Swaps in a minibinder against N-alpha-acetyltransferase 30

The target is N-alpha-acetyltransferase 30 from Bacillariophyta.

Target sequence: MTNNNNNNTIQTNTEDDAEIPGIRFVDYKDESQLEYVMSLVGRDLSEPYSIFTYRYFLHRFPELCILAVADDSPEPIACVVGKIDIEGVDETEQEQAENAEKTGYIGMLAVQEAYRRKGIGQALVHRILQRMKNMECRSVTLETEVTNTTAQKLYQDRFGFIREELLVRYYLNWNDAYRLRLWF

Starting binder sequence: VSVRLPTHVRNPSALNARGLYFWLADRAEESGTTDADELVRLVSAQAPEVSVERLRRIAERMFADDDAARQ

Co-folded model of the target and the binder:
């Protein structure tokens, strides 16, 4: 990747898909792994998500749940979880959407503290984005706190997400959120 | 937390359908009910600009999804 010609919309897969020593990326398979996902994500939340929320993602979109496994840990140490939305279609009517526009949604990303700053989160995001692209999504969206500048650098600077909307006083603690979008 | 679901928001009435699903999911776990009509009765005042019918449809889908996942 040289000069200005490599500020393209997508970095080379080599950089984002580089192997991380001692880390393997594996697919979520079934509910035997549900507790690992809940444990990983729940450690970072002040208010835990419900079991209904985890099952919604993991039962309906298991191919969009990617786990990271470290050689020195018996359990997964990171995960990313997402889904496909059909634009303009109510959640209750998604079945009619065969030819409708698809949008990916990243709902969860968790990396155990001991394994942070090794590029694992970036690698998980790269992998789920590639899957969403291969599933013919036109775009991917997510919501993040306005104050989370680390997340913004990851999504905006590394992956090219843009700020689509400011959600003023969105959370109970009165923090604003950005809805970010990546166009493929 | 680099991304955050809208399970604890100031104004549930402003949520889109996806957000209402996740918001309702947390309310269902908090209440312990698995009945959509009961859930809507418990929470509708917190989302006064969302019709009861819309809340009920989303709650029914949520409980149906959970039933399917458990089989």
């Amino acid at each position: 990747m040289t000069n200005n010609n490599n500020n393209n919309t997508i970095q080379t897969n080599t950089e984002d898909d580089a192997e991380i020593p001692g880390i393997r990326f594996v697919d979520y398979k079934d509910e035997s792994q549900l507790e690992y996902v809940m444990s990983l994500v729940g450690r970072d939340l002040s208010e835990p998500y419900s079991i209904f929320t985890y099952r919604y993602f993991l039962h309906r979109f298991p191919e969009l749940c990617i786990l990271a496994v470290a050689d020195d840990s018996p359990e997964p140490i990171a995960c990313v979880v997402g889904k496909i939305d059909i634009e303009g279609v109510d959640e209750t009517e998604q079945e009619q959407a065969e030819n409708a526009e698809k949008t990916g949604y990243i709902g969860m990303l968790a990396v155990q503290e001991a394994y942070r700053r090794k590029g694992i989160g970036q690698a998980l995001v790269h992998r789920i984005l590639q899957r969403m692209k291969n599933m013919e999504c036109r775009s991917v969206t997510l919501e993040t706190e306005v104050t989370n500048t680390t997340a913004q650098k990851l999504y905006q600077d590394r992956f090219g997400f843009i700020r689509e909307e400011l959600l003023v006083r969105y959370y109970l603690n009165w923090n604003d959120a950005y809805r970010l979008r990546l166009w493929f | 937390v680099s991304v955050r679901l809208p399970t604890h928001v100031r104004n549930p009435s402003a949520l889109n359908a996806r957000g209402l699903y996740f918001w309702l999911a947390d309310r269902a776990e908090e209440s312990g009910t698995t009945d959509a009509d009961e859930l809507v009765r418990l929470v509708s005042a917190q989302a006064p600009e969302v019709s009861v019918e819309r809340l009920r449809r989303i709650a029914e889908r949520m409980f149906a999804d959970d039933d399917a996942a458990r089989q």

All structures and binding outcomes here are computational estimates, and none has been measured.

Mutant 1. With serine in place of Ala25 and threonine in place of Ala68, the binder is predicted to bind worse. Position 25, in its first helix, hydrogen-bonds to target Ser50 through the backbone either way. Thr68, in the third helix, rests against target His59, which alanine only grazed. These contacts do not explain the decline, and the starting design remains the running best.

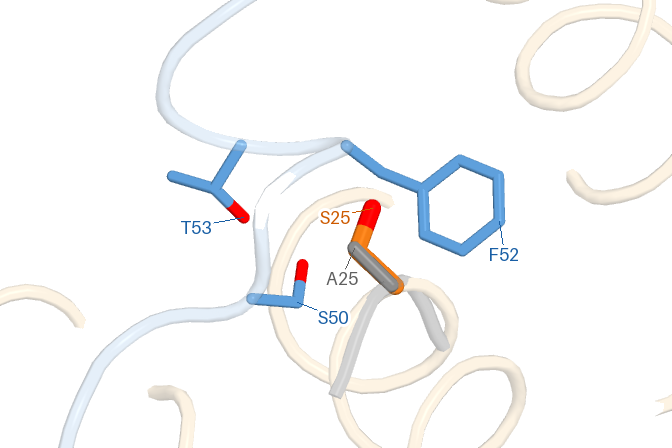
Serine in place of binder Ala25 near target Ser50, Phe52 and Thr53, with the old side chain gray, the new one orange and target residues blue. Each close-up shows one of several predicted models, with close polar atoms joined by dashes; the description keeps to bonds found in a majority of the models.

Mutant 2. Lysine in place of His8 and leucine in place of Asp26 are predicted to be tolerated, with no real gain. In the binder's N-terminal loop, Lys8 keeps histidine's packing on target Glu47 and Leu172 and its backbone bond with Leu172. Leu26 cannot make aspartate's hydrogen bond to the target's Ser50 backbone, but binder Glu29 picks up a bond to Ser50, perhaps compensating. Neither swap is kept.

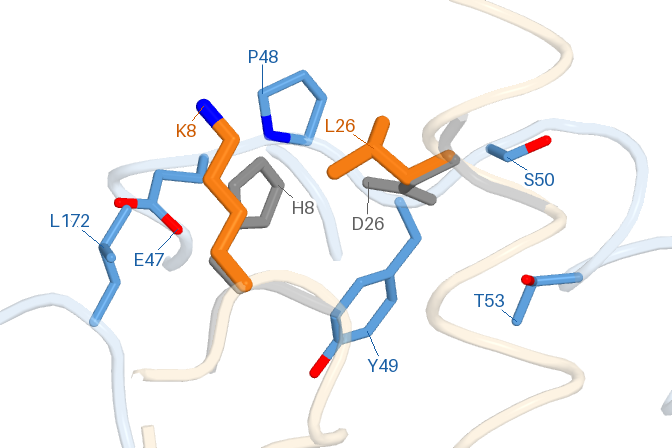
Lysine in place of binder His8 and leucine in place of Asp26, with target Glu47, Ser50 and Leu172.

Mutant 3. Asparagine in place of Val3, with lysine in place of Arg57, gives a better predicted binder. Val3, in the N-terminal loop, packed against target Gly107, Met108, Leu142 and Tyr155. Asn3 still touches Gly107 and Tyr155 and adds hydrogen bonds to Tyr155 and the Ile106 backbone, while binder Ser2 trades Tyr155 for a backbone bond with target Leu109. In the third helix, Lys57 gives up arginine's salt bridge to target Asp90. An amide satisfying polar groups in the pocket is a plausible source of the gain, though the swaps are not separated. Both enter the running best.

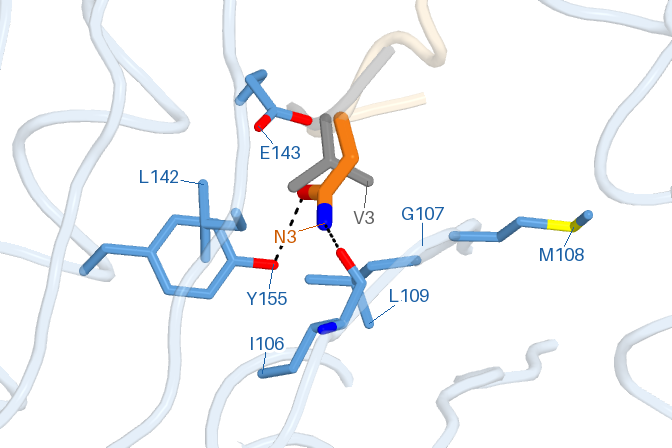
Asparagine in place of binder Val3, among target Ile106, Gly107, Leu142 and Tyr155.

Mutant 4. Tryptophan in place of Val9 is predicted to be severely damaging. The loop valine sat against target Tyr170, whereas tryptophan lies on Leu172, and binder Val1 loses its hold on target Leu45 and Asn148. The large ring probably cannot fit valine's space and displaces the loop. Val9 stays.

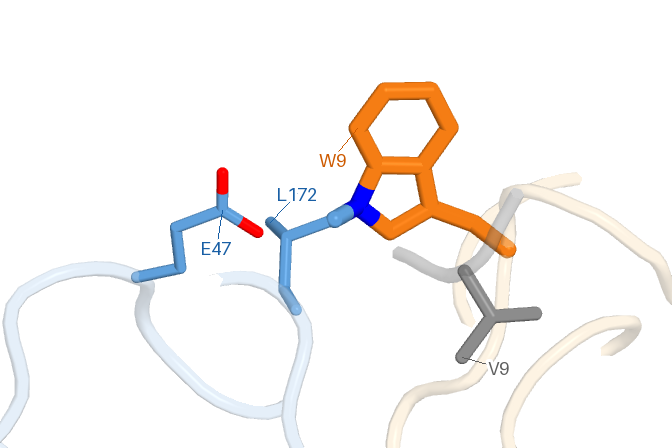
Tryptophan in place of binder Val9 near target Glu47 and Leu172, with the old binder laid onto the new pose.

Mutant 5. Valine in place of Ser2 and glycine in place of Asn3 make a far poorer predicted binder. Val2 retains the backbone bond with target Leu109 but loses those to Thr144 and Asn148. Gly3 has no side chain to reach the target's Ile106 and Tyr155. An emptier pocket and a floppier terminus could both contribute, and the pair is dropped.

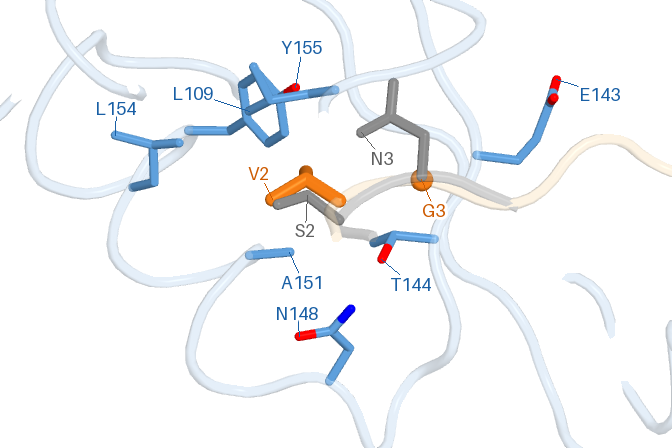
Valine in place of binder Ser2 and glycine in place of Asn3, with target Leu109, Thr144, Asn148 and Tyr155.

Mutant 6. Predicted binding is about level with glutamate in place of Asp26 and tyrosine in place of Ile58. The longer acid preserves the hydrogen bond to the target's Ser50 backbone. In the third helix, isoleucine hardly reached target Thr92, while tyrosine lies along Asp90, Glu91 and Thr92 and hydrogen-bonds to the first two. The added contact brings no evident benefit, and the running best stands.

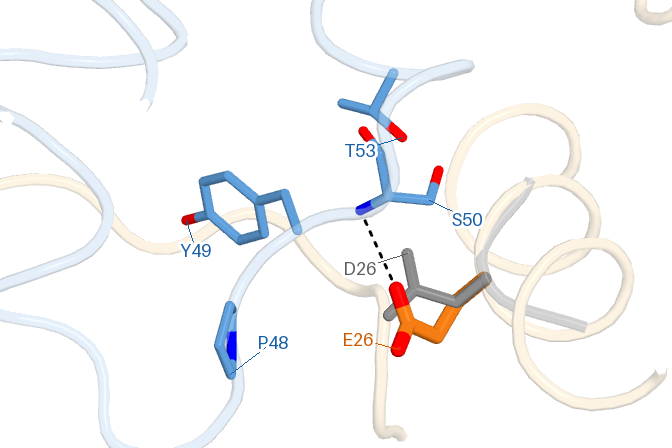
Glutamate in place of binder Asp26, beside target Pro48, Tyr49, Ser50 and Thr53.

Mutant 7. Glutamate in place of Arg54 and tyrosine in place of Phe63, both in the third helix, are predicted to be harmless but no improvement. The charge reversal removes a salt bridge to target Asp90, suggesting that this bridge matters little. Tyrosine's ring covers target Phe52 as phenylalanine's did. Neither is carried forward.

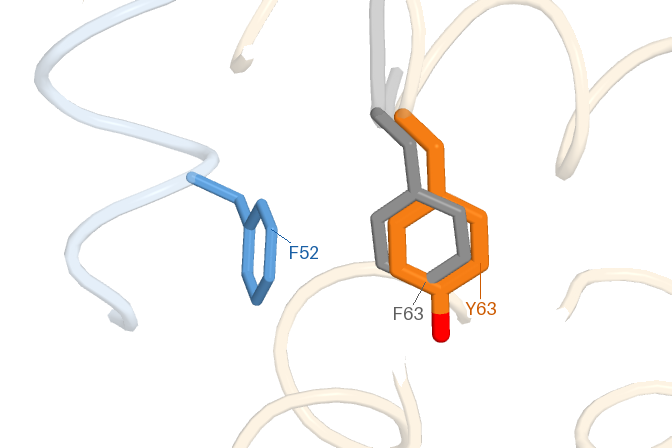
Tyrosine in place of binder Phe63, next to target Phe52.

Mutant 8. With phenylalanine in place of Arg4, the design is predicted to bind much worse. This loop arginine formed salt bridges with target Glu47 and Glu145, packed on Tyr171, and made backbone bonds to Glu143 and Tyr171. Phenylalanine touches only Leu45, and binder Val1 loses contacts too. An uncharged ring seems ill suited to this acidic site, so Arg4 stays.

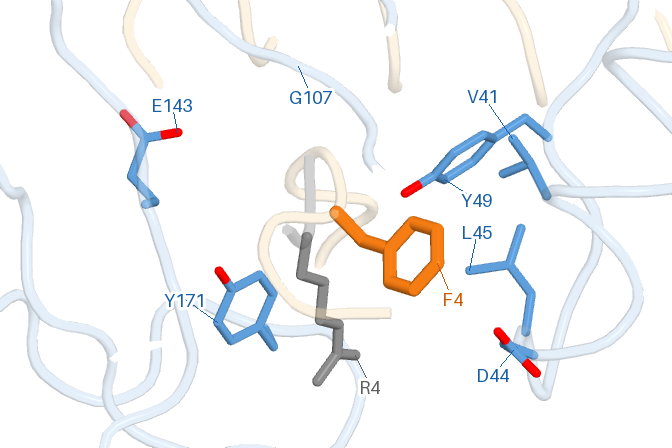
Phenylalanine in place of binder Arg4, with target Leu45, Glu143 and Tyr171.

Mutant 9. Serine in place of Ala17 is predicted to be advantageous. From the first helix, alanine only brushed target Asp90 and Glu91. Serine sits against both and hydrogen-bonds to the Glu91 backbone, so a small hydroxyl appears to suit this polar loop. The swap joins the running best.

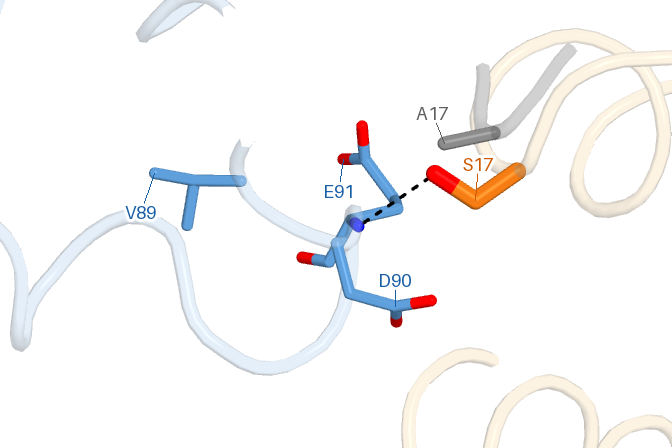
Serine in place of binder Ala17, beside target Val89, Asp90 and Glu91.

Mutant 10. The third-helix pair of valine in place of Arg61 and glutamate in place of Asp66 is predicted to be harmful. Valine still touches target Thr92 but forfeits arginine's bond to that residue's backbone and its salt bridge to Glu95. Glu66 maintains aspartate's contacts with target Phe52 and Arg55. Binder Ser17 also loses its bond to target Glu91. A weaker grip on this acidic stretch may be responsible, and both swaps are discarded.

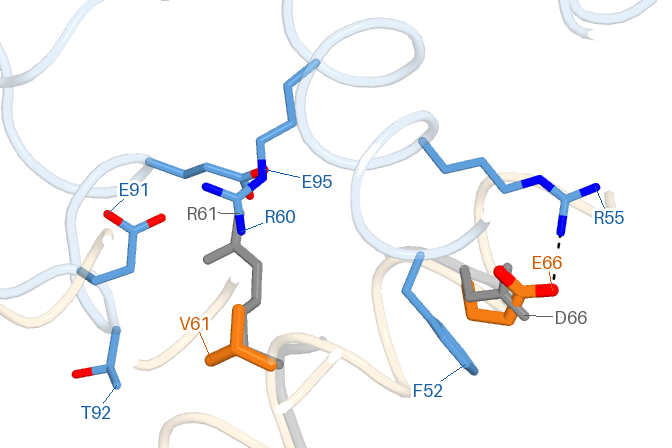
Valine in place of binder Arg61 and glutamate in place of Asp66, with target Phe52, Arg55, Thr92 and Glu95.

Mutant 11. Serine in place of Arg18 and isoleucine in place of Met62 together are predicted to be helpful. Arg18, in the first helix, formed salt bridges with target Asp85 and Glu143 and packed on Tyr105. Serine hydrogen-bonds to Lys83 and Glu91 instead, and binder Phe22 now reaches Lys83. Ile62 lies on target Phe52 as methionine did, and binder Glu29 joins it there. Closer seating might outweigh the lost bridges, but neither swap can be credited alone. This becomes the running best.

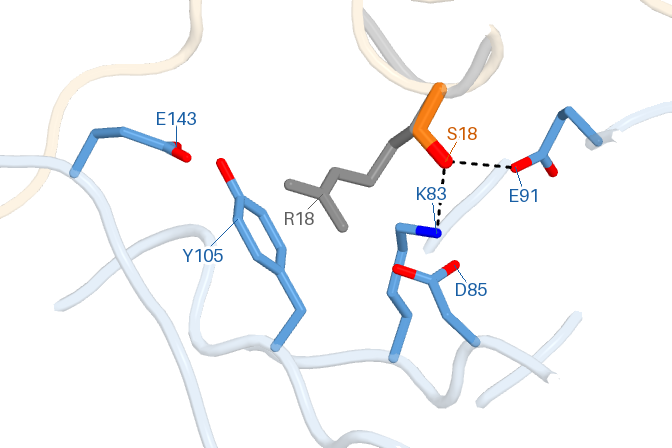
Serine in place of binder Arg18, among target Lys83, Asp85, Glu91 and Glu143.

Mutant 12. Valine in place of Arg4 and alanine in place of Asp65 yield a much poorer predicted binder. Val4 holds on to target Tyr171 but loses the Glu145 salt bridge and the Glu143 backbone bond. Ala65, in the third helix, loses a salt bridge to target Arg60. Given mutant 8, removing Arg4 is probably the main cost, although Ala65 may add to it. Neither is kept.

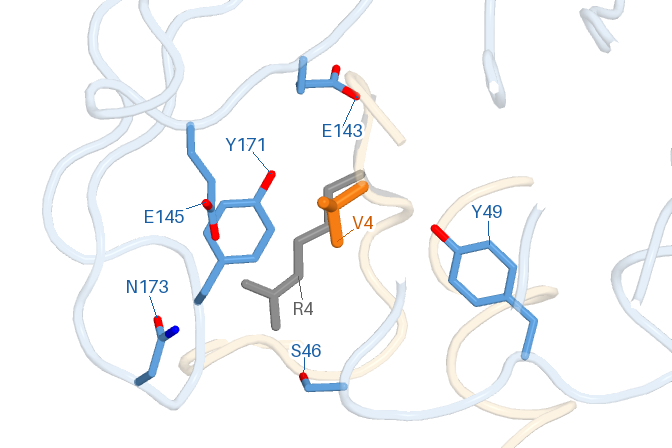
Valine in place of binder Arg4, near target Glu143, Glu145 and Tyr171.

Mutant 13. Lysine in place of Arg61 leaves predicted binding essentially unchanged. It loses the hydrogen bond to the target's Thr92 backbone but retains the Thr92 packing and Glu95 salt bridge. Alongside mutant 10, this hints that positive charge matters more here than that bond. The running best keeps arginine.

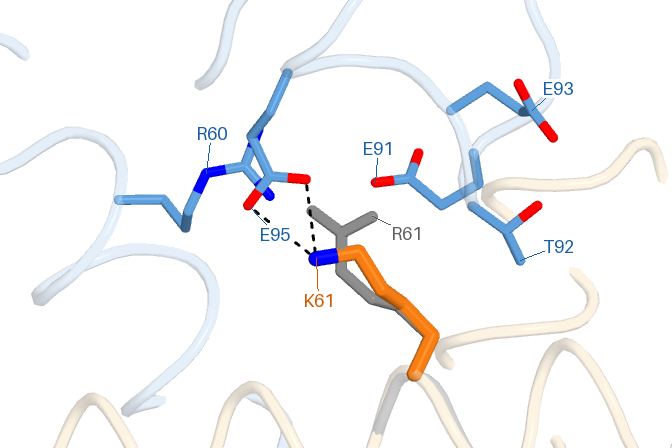
Lysine in place of binder Arg61, with target Arg60, Thr92 and Glu95.

Mutant 14. Glycine in place of His8, combined with lysine in place of Arg61, is predicted to be tolerated, without advantage. Lys61 behaves as before. Gly8 sheds the packing on target Glu47 and Leu172 yet keeps the backbone bond with Leu172, so this position seems to work mainly through its main chain. The running best is unchanged.

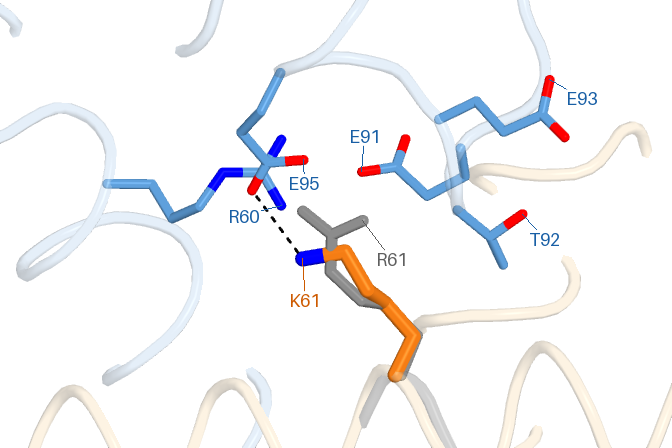
Lysine in place of binder Arg61, near target Glu91, Thr92, Glu93 and Glu95.

Mutant 15. The binder is predicted to bind worse with phenylalanine in place of Lys57 and glutamate in place of Arg70. In the running best, Lys57 touches target Thr92 and pairs with Glu93, whereas phenylalanine finds no lasting partner. At the end of the third helix, Glu70 scarcely meets target Arg55, on which arginine packed despite their like charges. Binder Ser17 and Ser18 also lose their bonds to target Glu91, so loosening around that loop may contribute. Both swaps are dropped.

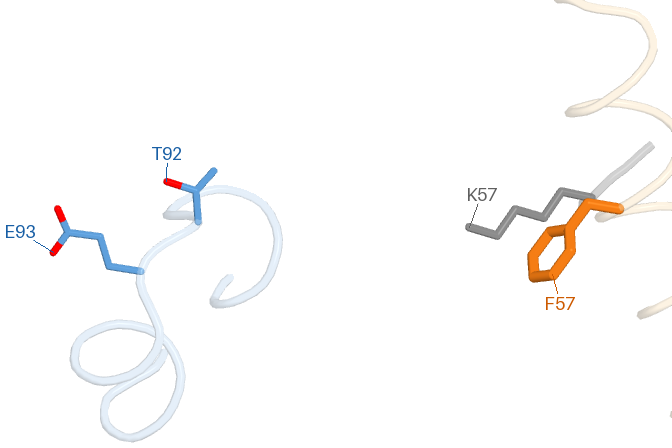
Phenylalanine in place of binder Lys57, near target Thr92 and Glu93.

The best design overall is mutant 11, a far better predicted binder than the start. It carries Asn3, Ser17, Ser18, Lys57 and Ile62.

Final binder sequence: VSNRLPTHVRNPSALNSSGLYFWLADRAEESGTTDADELVRLVSAQAPEVSVERLRKIAERIFADDDAARQ

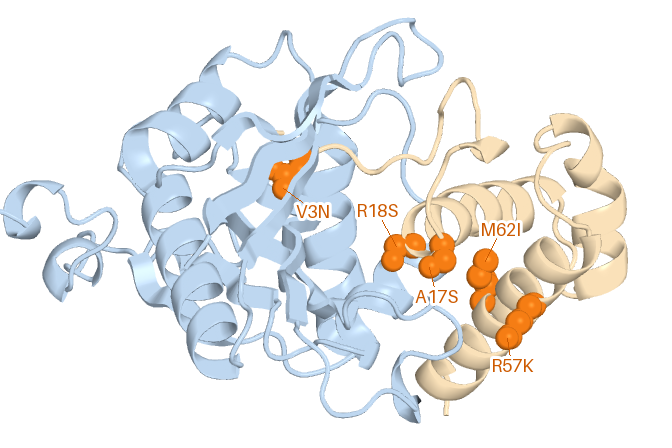
The final complex, with the target pale blue, the binder pale orange and side chains that differ from the start as orange spheres.

Against this target, the predictions favor a closely fitted N-terminal loop with backbone bonds to the target's Leu109, Glu143, Tyr170 and Leu172. In that loop they favor serine at 2, a small amide at 3 facing target Ile106 and Tyr155, arginine at 4 for target Glu145, and a compact hydrophobic residue at 9 against target Tyr170. Position 8 is permissive. Binder Arg10 contacts target Trp174, and Leu5, Tyr21 and Phe22 cover an aromatic patch spanning target Tyr49, Tyr56 and Phe57, though none of these was varied.

On the helices, the predictions favor serine at 17 and, with less certainty, serine at 18 and positive charges at 57 and 61, all facing the target's acidic stretch from Asp90 to Glu95. Hydrophobic or aromatic side chains at 62 and 63 cover target Phe52, while 26, 54 and 58 appear to allow some latitude. The predictions most strongly disfavor a hydrophobic residue at 4, a bulky ring at 9, and valine at 2 combined with glycine at 3.